# Swaps in an antibody Fv against a PilZ domain-containing protein

The target was a PilZ domain-containing protein from Methylobacterium.

Target sequence: MDNQRNARRVSVNLNGRISVAGHPAIPCVVHDMSRWGVRLRLVGTDRVPSAFTLTIDATDKVIGCETVWKNADEIGALTDLME

Starting Fv, numbered sequentially along each chain: VH: EVQLVESGGGLVQPGGSLRLSCAASGFTFDDYYMNWVRQAPGKGLEWVGEITIPLLNGTTHYAESVKGRFTISRDDSKNSLYLQMNSLKTEDTAVYYCARDPYGILTNYEDDLDYGPWGQGTTVTVSS VL: DIVMTQTPLSLSVTPGQPASISCKSSQSIVSPKGIIELNWVLQKPGQSPQRLIYEVSKRYSGVPDRFSGSGSGTDFTLKISRVEAEDVGVYYCMQDLSFLTFGQGTKLEIK

A model of the two together, with the target as the first chain:
Amino acid sequence: MDNQRNARRVSVNLNGRISVAGHPAIPCVVHDMSRWGVRLRLVGTDRVPSAFTLTIDATDKVIGCETVWKNADEIGALTDLME
Amino acid sequence: EVQLVESGGGLVQPGGSLRLSCAASGFTFDDYYMNWVRQAPGKGLEWVGEITIPLLNGTTHYAESVKGRFTISRDDSKNSLYLQMNSLKTEDTAVYYCARDPYGILTNYEDDLDYGPWGQGTTVTVSS
Amino acid sequence: DIVMTQTPLSLSVTPGQPASISCKSSQSIVSPKGIIELNWVLQKPGQSPQRLIYEVSKRYSGVPDRFSGSGSGTDFTLKISRVEAEDVGVYYCMQDLSFLTFGQGTKLEIK
Repeated sequence: MDNQRNARRVSVNLNGRISVAGHPAIPCVVHDMSRWGVRLRLVGTDRVPSAFTLTIDATDKVIGCETVWKNADEIGALTDLME
Repeated sequence: EVQLVESGGGLVQPGGSLRLSCAASGFTFDDYYMNWVRQAPGKGLEWVGEITIPLLNGTTHYAESVKGRFTISRDDSKNSLYLQMNSLKTEDTAVYYCARDPYGILTNYEDDLDYGPWGQGTTVTVSS
Repeated sequence: DIVMTQTPLSLSVTPGQPASISCKSSQSIVSPKGIIELNWVLQKPGQSPQRLIYEVSKRYSGVPDRFSGSGSGTDFTLKISRVEAEDVGVYYCMQDLSFLTFGQGTKLEIK
């Protein structure tokens, strides 16, 4: 994967919002995208569940996501899992 | 319903330039990566390059054989894909096809497992 | 680059008989979602390419069920259970994990 130059992954800097039940939407930045997933940066990832909804502000696209990995300020997630 | 129509092919001398067009209809064009694929006479299919979507800044990638000479662009307001070919060589002689990525980026693609249309192709002949 | 290798490069088949085409990838073509990005494409004489199979074994809409795909790892197979005259053409395997790369093509003829 890494050594294959992930040709479908593109670096971006898009504003987004994460929807979590019982919480105000959490602002985030989409750092890169592929047809399979996204990498997000945000302040504090602890309250983001394994399944969540992402809205990309520029397009108003609403995307189902499932977390693959996370650390204190980043989440890597697969997309299109909500439908 | 999904249609791709290539145009702009013709006869060009080596070192010349040509611009190909691909008109798209029947789908949300700006949700899909687009590709150019070519086929030299009597040969197999060869990928030429891709262009991403406007959300991803229209980033392009090219086969090594065309890098630096070919430029892919898109005009999403006209549902059109373009291939600018410069410094043409005889080995660029081929039928050129545009092709849509089968899946839309960030879409619910389950209902539209695309039939993956290829256009009819447009012929480029590079010869003295 | 991911290289796709097809065998045989030519087939001559009596109508009604089965046909089998092999394709091997030079490396894994499994996506981050665990999907094998292996496709089969048919180009009939005088026509543009048309898609047959995606994700190893799934048929596109309108593709007859006599076409079946299988495989695992890096080894894949397209089978036609009963060849018909309309199946004549060149069959390509193709990966779309890392850009697009095609096999050399297998020309299917009726004898």

Every structure and every effect on binding described here came from computation, and none was measured.

## Trial 1: heavy L106M and light S31M

Heavy L106, in CDR-H3, lay against target M33, K61, I63 and T79, while light S31, in CDR-L1, rested on target W36. Both became methionine.

The predicted effect was negative, and the starting design remained the incumbent. The variant could not be placed reliably on the target, so its contacts offered no explanation.

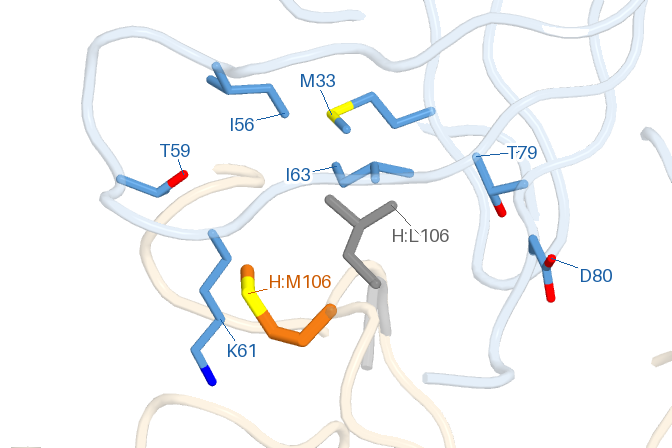
Heavy L106M near target M33, K61, I63 and T79, with the old side chain gray, the new one orange and target residues blue. Throughout, dashed lines are the polar contacts of just the one model drawn; only those that persist from model to model count as bonds in the text.

## Trial 2: heavy T107A and heavy Y109N

These swaps shortened two CDR-H3 side chains, neither of which had a consistent contact with the target.

The predicted effect was neutral, and the incumbent stayed. Heavy A107 grazed target L81, and heavy N109 found no partner. The original side chains probably contributed little to the interface.

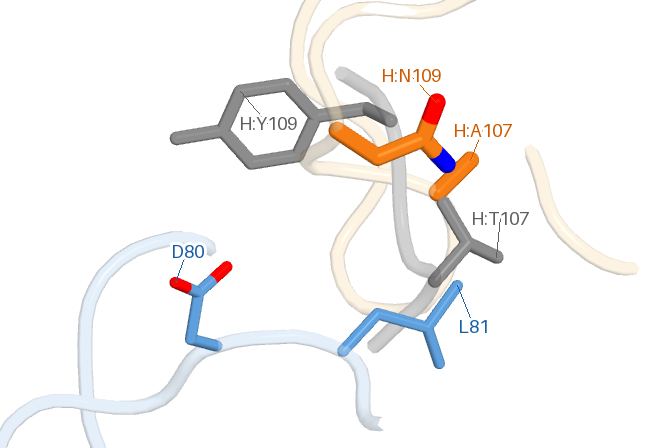
Heavy T107A and Y109N, with target D80 and L81.

## Trial 3: heavy L106H and light K33W

Histidine replaced heavy L106 beside target M33, K61, I63 and T79. Tryptophan replaced light K33, a CDR-L1 residue that lay along target W36 and L78 and hydrogen-bonded to the backbone of target T79.

The pair had a negative predicted effect and was dropped. No dependable pose emerged. Lysine combines a slender hydrocarbon stem with a hydrogen-bonding tip, an arrangement that a rigid ring may not reproduce, although the histidine could also have contributed.

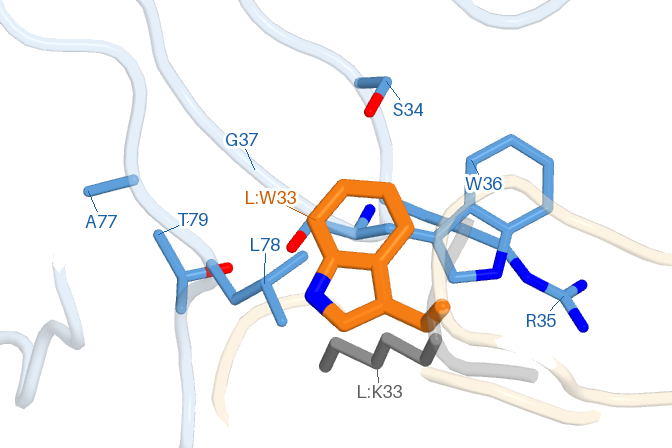
Light K33W laid onto the earlier design's pose, near target W36, L78 and T79.

## Trial 4: heavy Y33Q and heavy Y103A

Heavy Y33, in CDR-H1, hydrogen-bonded to the backbone of target R8, and heavy Y103, in CDR-H3, leaned on target R35. The swaps removed both aromatic rings.

With a neutral predicted effect, the incumbent stood. Heavy Q33 only brushed target R8, and heavy A103 had no regular partner. Elsewhere, heavy N57 gained a hydrogen bond to the backbone of target S11, while heavy L55 lost target M33. Neither ring seemed essential, though the new bond may have offset a loss.

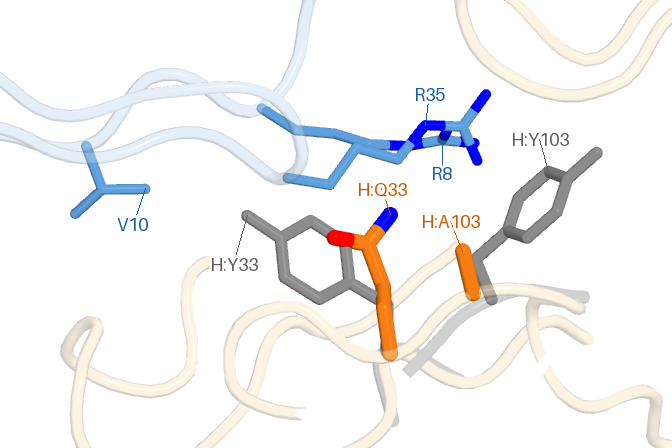
Heavy Y33Q and Y103A, with target R8, V10 and R35.

## Trial 5: heavy I105W and heavy L106Q

In CDR-H3, heavy I105 rested against target R35 and became a larger tryptophan. Heavy L106, which touched target M33, K61, I63 and T79, became polar glutamine.

Together they were neutral in predicted effect, and neither was kept. Heavy W105 settled against target M33, I63 and L81, while heavy Q106 only skimmed L81. The tryptophan apparently took over part of the leucine's hydrophobic role, suggesting that either position could cover this patch.

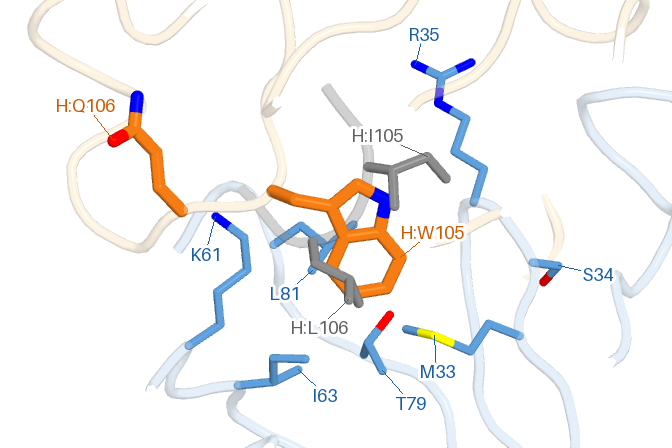
Heavy I105W and L106Q, with target M33, R35, I63 and L81.

## Trial 6: heavy N108Y and light P32V

Heavy N108, in CDR-H3, hydrogen-bonded to target E83 and became tyrosine. Light P32, in CDR-L1, sat against target W36 and became valine.

The predicted effect was negative, leaving the incumbent in place. The pose was too uncertain to read. Proline both restrains a loop and fits well against aromatic rings, so its removal may have mattered, but so may the loss of the asparagine.

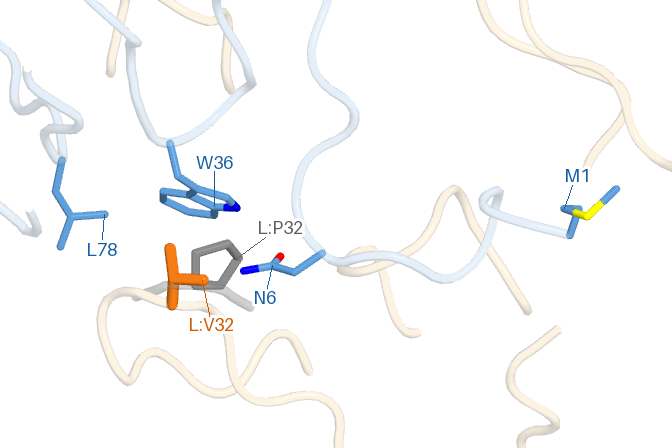
Light P32V, with target N6, W36 and L78.

## Trial 7: heavy L106K and light K33L

One swap put a charge at heavy L106, among target M33, K61, I63 and T79. The other removed the charge of light K33, which touched target W36 and L78 and bonded to the T79 backbone.

This combination was discarded for a negative predicted effect, and it gave no trustworthy pose. Leucine cannot donate a side-chain hydrogen bond, and a lysine near target K61 might be repelled. Either could have accounted for the result.

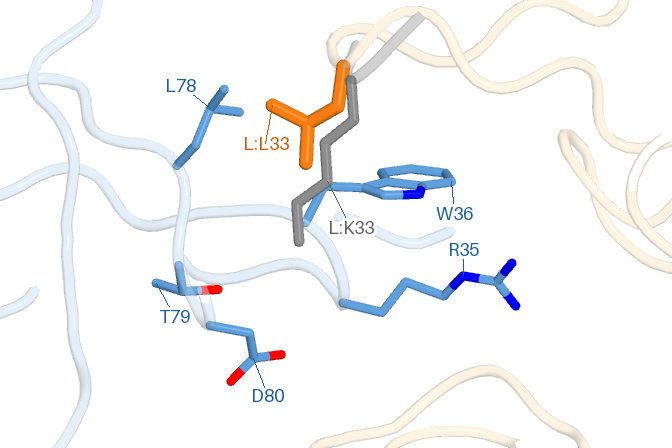
Light K33L laid onto the earlier design's pose, near target W36, L78, T79 and D80.

## Trial 8: heavy G104S and heavy T107V

Neither CDR-H3 residue touched the target consistently. Serine added a small side chain at heavy G104, and valine exchanged the hydroxyl of heavy T107 for a methyl group.

The predicted effect was positive, and both swaps entered the incumbent. Heavy S104 brushed target R35, and heavy V107 brushed target L81. Heavy I105 moved from target R35 to T79, while heavy L106 lost target I63. Such faint new contacts suggested a change in loop shape as the cause, with neither swap separately creditable.

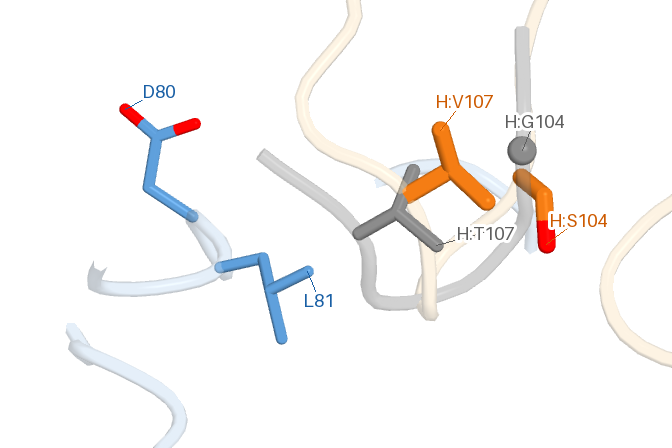
Heavy T107V and G104S, with target D80 and L81.

## Trial 9: light L100P

Light L100, in CDR-L3, had no lasting contact with the target. It became proline.

On its own, this swap had a positive predicted effect and was carried forward. Light P100 just reached target R8. Meanwhile, heavy D31 lost its salt bridge to target K61, and heavy L56 lost target V10. The contacts did not readily explain the gain. Proline may have steadied CDR-L3 beside target R8 by restricting the backbone.

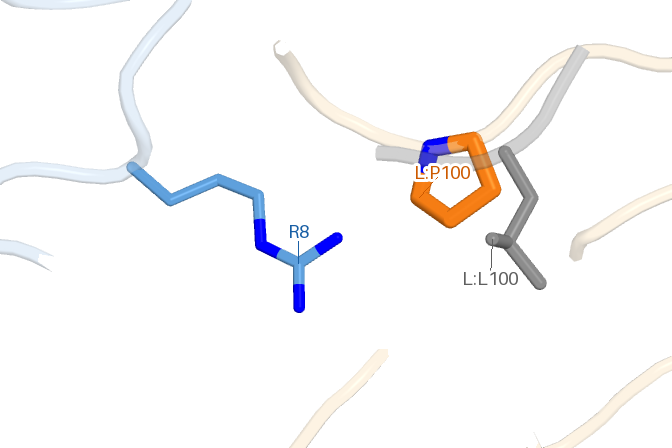
Light L100P, with target R8.

## Trial 10: heavy T52L and light G34R

Heavy T52, in CDR-H2, made glancing contact with target V10 and became the more hydrophobic leucine. Light G34, in CDR-L1, had no regular target partner and became arginine.

The variant became the incumbent, its predicted effect being positive. Heavy L52 still only grazed target V10, and light R34 made no persistent contact, so the interface revealed no clear reason.

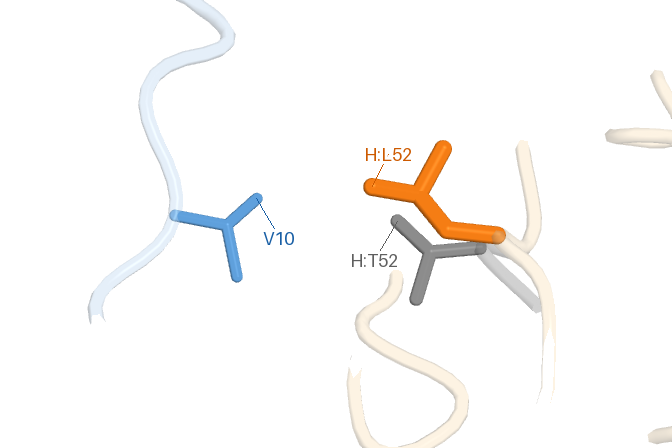
Heavy T52L, with target V10.

## Trial 11: heavy L56I and light S31M

Heavy L56, in CDR-H2, lay against target M33 and became its isomer, isoleucine. Light S31, beside target W36, became the longer methionine.

The predicted effect was strongly negative, and both swaps were rejected. The pose shifted, putting heavy I56 against target V12 and light M31 against target L78. Light P32 and K33 both lost target W36, and heavy L55 lost target T59. New backbone hydrogen bonds from heavy S104 and I105 to target K61, and a contact between light K33 and target E66, did not compensate. As light S31M had also appeared in trial 1, crowding around target W36 was a plausible cause, though the swap was not isolated.

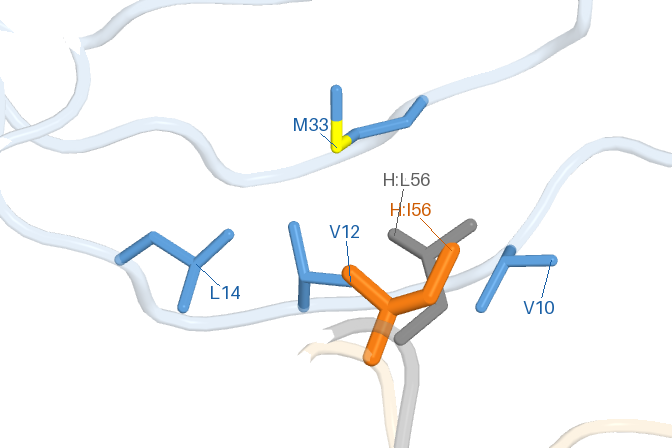
Heavy L56I, with target V10, V12, L14 and M33.

## Trial 12: light K33W and light S98Q

In the incumbent, light K33 touched target W36 and L78, bonded to the T79 backbone and formed a salt bridge with D80. Light S98, in CDR-L3, made a backbone hydrogen bond to target R8. They became tryptophan and glutamine, respectively.

A large negative predicted effect left the incumbent unchanged. The variant had no reliable placement. As in trials 3 and 7, losing the lysine's combined polar and nonpolar contacts was a likely cost, but each loss came with another swap.

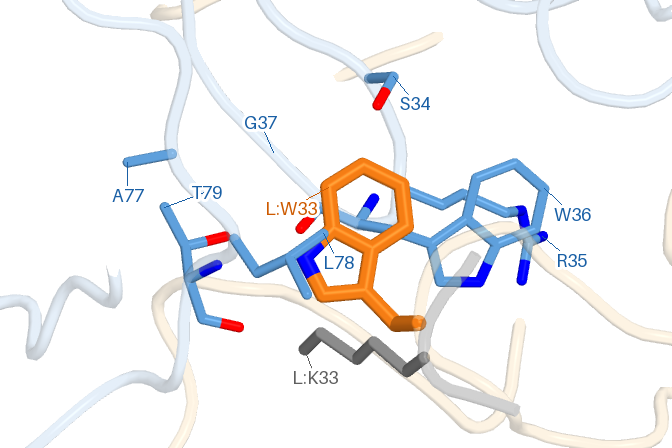
Light K33W laid onto the earlier design's pose, beside target R35, W36, L78 and T79.

## Trial 13: heavy L56V and heavy Y103P

Valine shortened heavy L56, which touched target M33. Proline replaced heavy Y103, which lay against target R35 and hydrogen-bonded to its backbone.

The predicted effect came out negative, and the incumbent was retained. Heavy V56 met target V12 instead of M33, and heavy P103 kept only slight contact with target R35. Valine and isoleucine both branch close to the backbone, and both lost target M33, so leucine's shape may have suited that contact better. Proline could also have distorted CDR-H3.

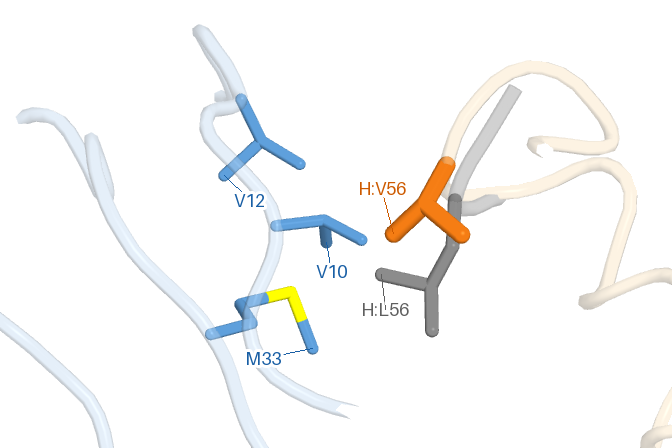
Heavy L56V, with target V10, V12 and M33.

## Trial 14: light Q27H and light S98N

Light Q27, in CDR-L1, had no stable target contact and became histidine. Light S98, whose backbone bonded to target R8, became asparagine.

These swaps had a neutral predicted effect and were not adopted. Light H27 remained unengaged, and light N98 preserved the bond. A main-chain interaction can survive a change of side chain, which probably explained the tolerance.

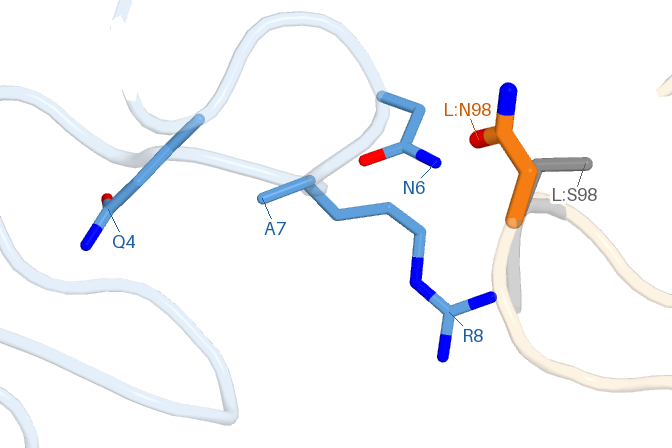
Light S98N, with target Q4, N6, A7 and R8.

## Trial 15: heavy D101E and heavy I105K

Heavy D101, in CDR-H3, formed salt bridges with target R8 and R35 and was lengthened to glutamate. Heavy I105, by then against target M33, became lysine.

The incumbent held, because the predicted effect was negative. In a shifted pose, heavy E101 bridged only to target R35, and heavy K105 lay against that same positively charged residue. Heavy Y103 lost its hold on target R35, heavy L55 traded target T59 for I56, and heavy D31 regained its bridge to target K61. Charge repulsion was a likely cost, although the longer acid may also have fitted poorly.

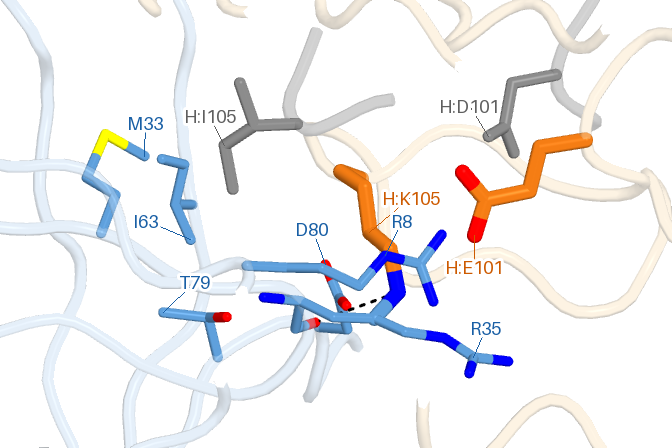
Heavy I105K and D101E, with target R8, M33 and R35.

## Trial 16: heavy P54K and light S31N

Heavy P54, in CDR-H2, had no sustained target contact and became lysine. Light S31, against target W36, became asparagine.

A positive predicted effect brought both into the incumbent. Light N31 stayed against target W36, and heavy K54 found no consistent partner. A compact amide may have suited the ring, or removing proline may have relaxed CDR-H2. The contacts did not distinguish these possibilities.

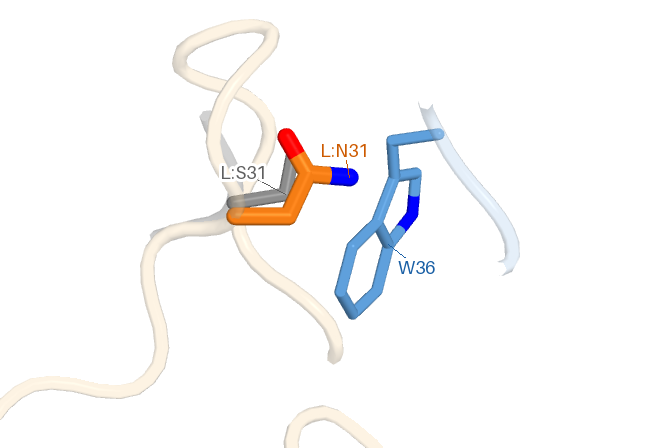
Light S31N, with target W36.

## Trial 17: heavy Y33T and light S98R

Heavy Y33, now only brushing target R35, became threonine. Light S98, with its backbone bond to target R8, became arginine.

The predicted effect was negative, so neither was kept. Light R98 lost that bond and merely skimmed target N3, Q4, R5, N6 and R8. Heavy E50 and D101 lost their salt bridges to target R35. Light D96 gained bridges to target R8 and R35, and its backbone bond moved from R8 to R35. Adding positive charge near an arginine-rich segment may have upset this network, though the threonine's part was unresolved.

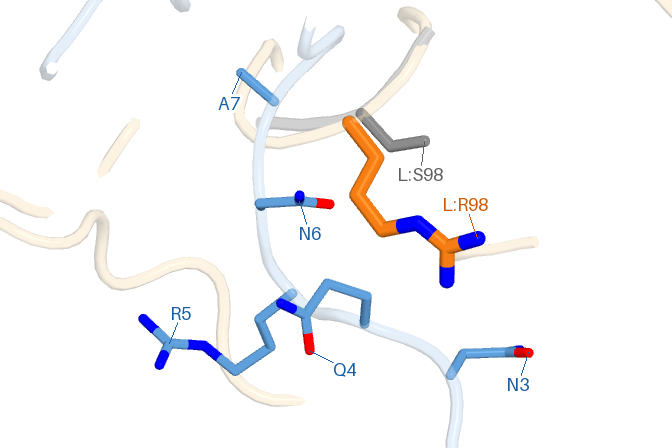
Light S98R, with target N3, Q4, R5 and N6.

## Trial 18: heavy Y103Q and heavy L106W

Glutamine replaced heavy Y103, which rested on target R35 and bonded to its backbone. Tryptophan replaced heavy L106, which by then touched target T59.

The predicted effect was neutral, and the incumbent remained. Heavy Q103 stayed against target R35 without the hydrogen bond, while heavy W106 spread over target T59, K61, I63 and L81. Salt bridges formed from heavy D31 to target K61 and from light D96 to target R8, and heavy Y33 settled against target R35. The wider coverage may simply have balanced the lost bond.

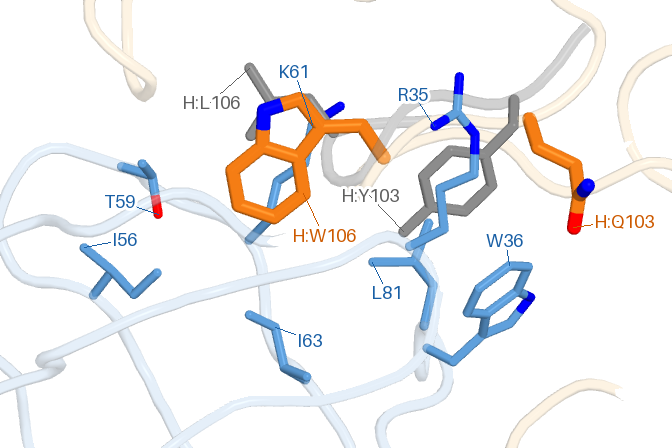
Heavy L106W and Y103Q, with target R35, T59, K61, I63 and L81.

## The resulting design

The best design was the incumbent from trial 16, carrying heavy T52L, P54K, G104S and T107V with light S31N, G34R and L100P. Relative to the start, their combined predicted effect was strongly positive, and the interface was modelled with moderate confidence.

Final Fv: VH: EVQLVESGGGLVQPGGSLRLSCAASGFTFDDYYMNWVRQAPGKGLEWVGEILIKLLNGTTHYAESVKGRFTISRDDSKNSLYLQMNSLKTEDTAVYYCARDPYSILVNYEDDLDYGPWGQGTTVTVSS VL: DIVMTQTPLSLSVTPGQPASISCKSSQSIVNPKRIIELNWVLQKPGQSPQRLIYEVSKRYSGVPDRFSGSGSGTDFTLKISRVEAEDVGVYYCMQDLSFPTFGQGTKLEIK

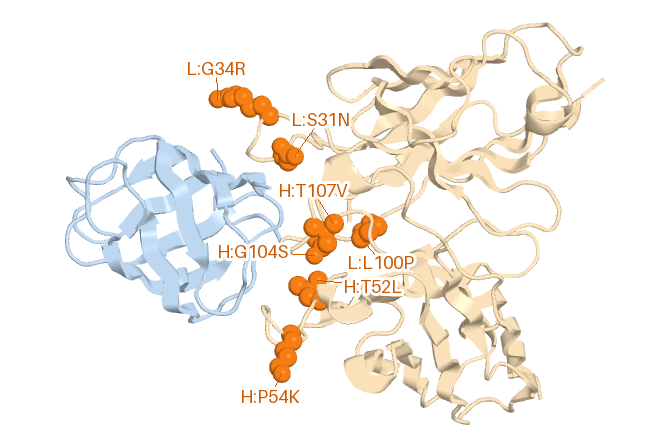
The whole final complex, with the target pale blue, the binder pale orange and side chains that differ from the start as orange spheres.

## What this target wants from a binder

The predictions favored surrounding target W36 with light N31, P32, K33, E37 and L97. A compact polar residue suited light 31, and lysine suited light 33, where it also reached target L78 and the T79 backbone.

Target R8 and R35 were matched by acids, with heavy E50 bridging to both and heavy D101 to R35. Target R8 was further held by backbone bonds from light D96 and S98 and by the rings of light F99 and P100. That proline was the only swap whose predicted benefit was isolated.

Nonpolar side chains covered much of the remaining site: heavy L55 met target L14, I56 and T59, heavy L56 and I105 met target M33, and heavy L106 met target T59. Heavy Y103 appeared replaceable, and variants with tryptophan at heavy 105 or 106 brought no net gain.

With the caution that these swaps came in pairs, the predictions favored keeping light P32 and K33, and avoiding methionine at light 31, isoleucine or valine at heavy 56, and positive charge at heavy 105 or light 98, near the target's arginines.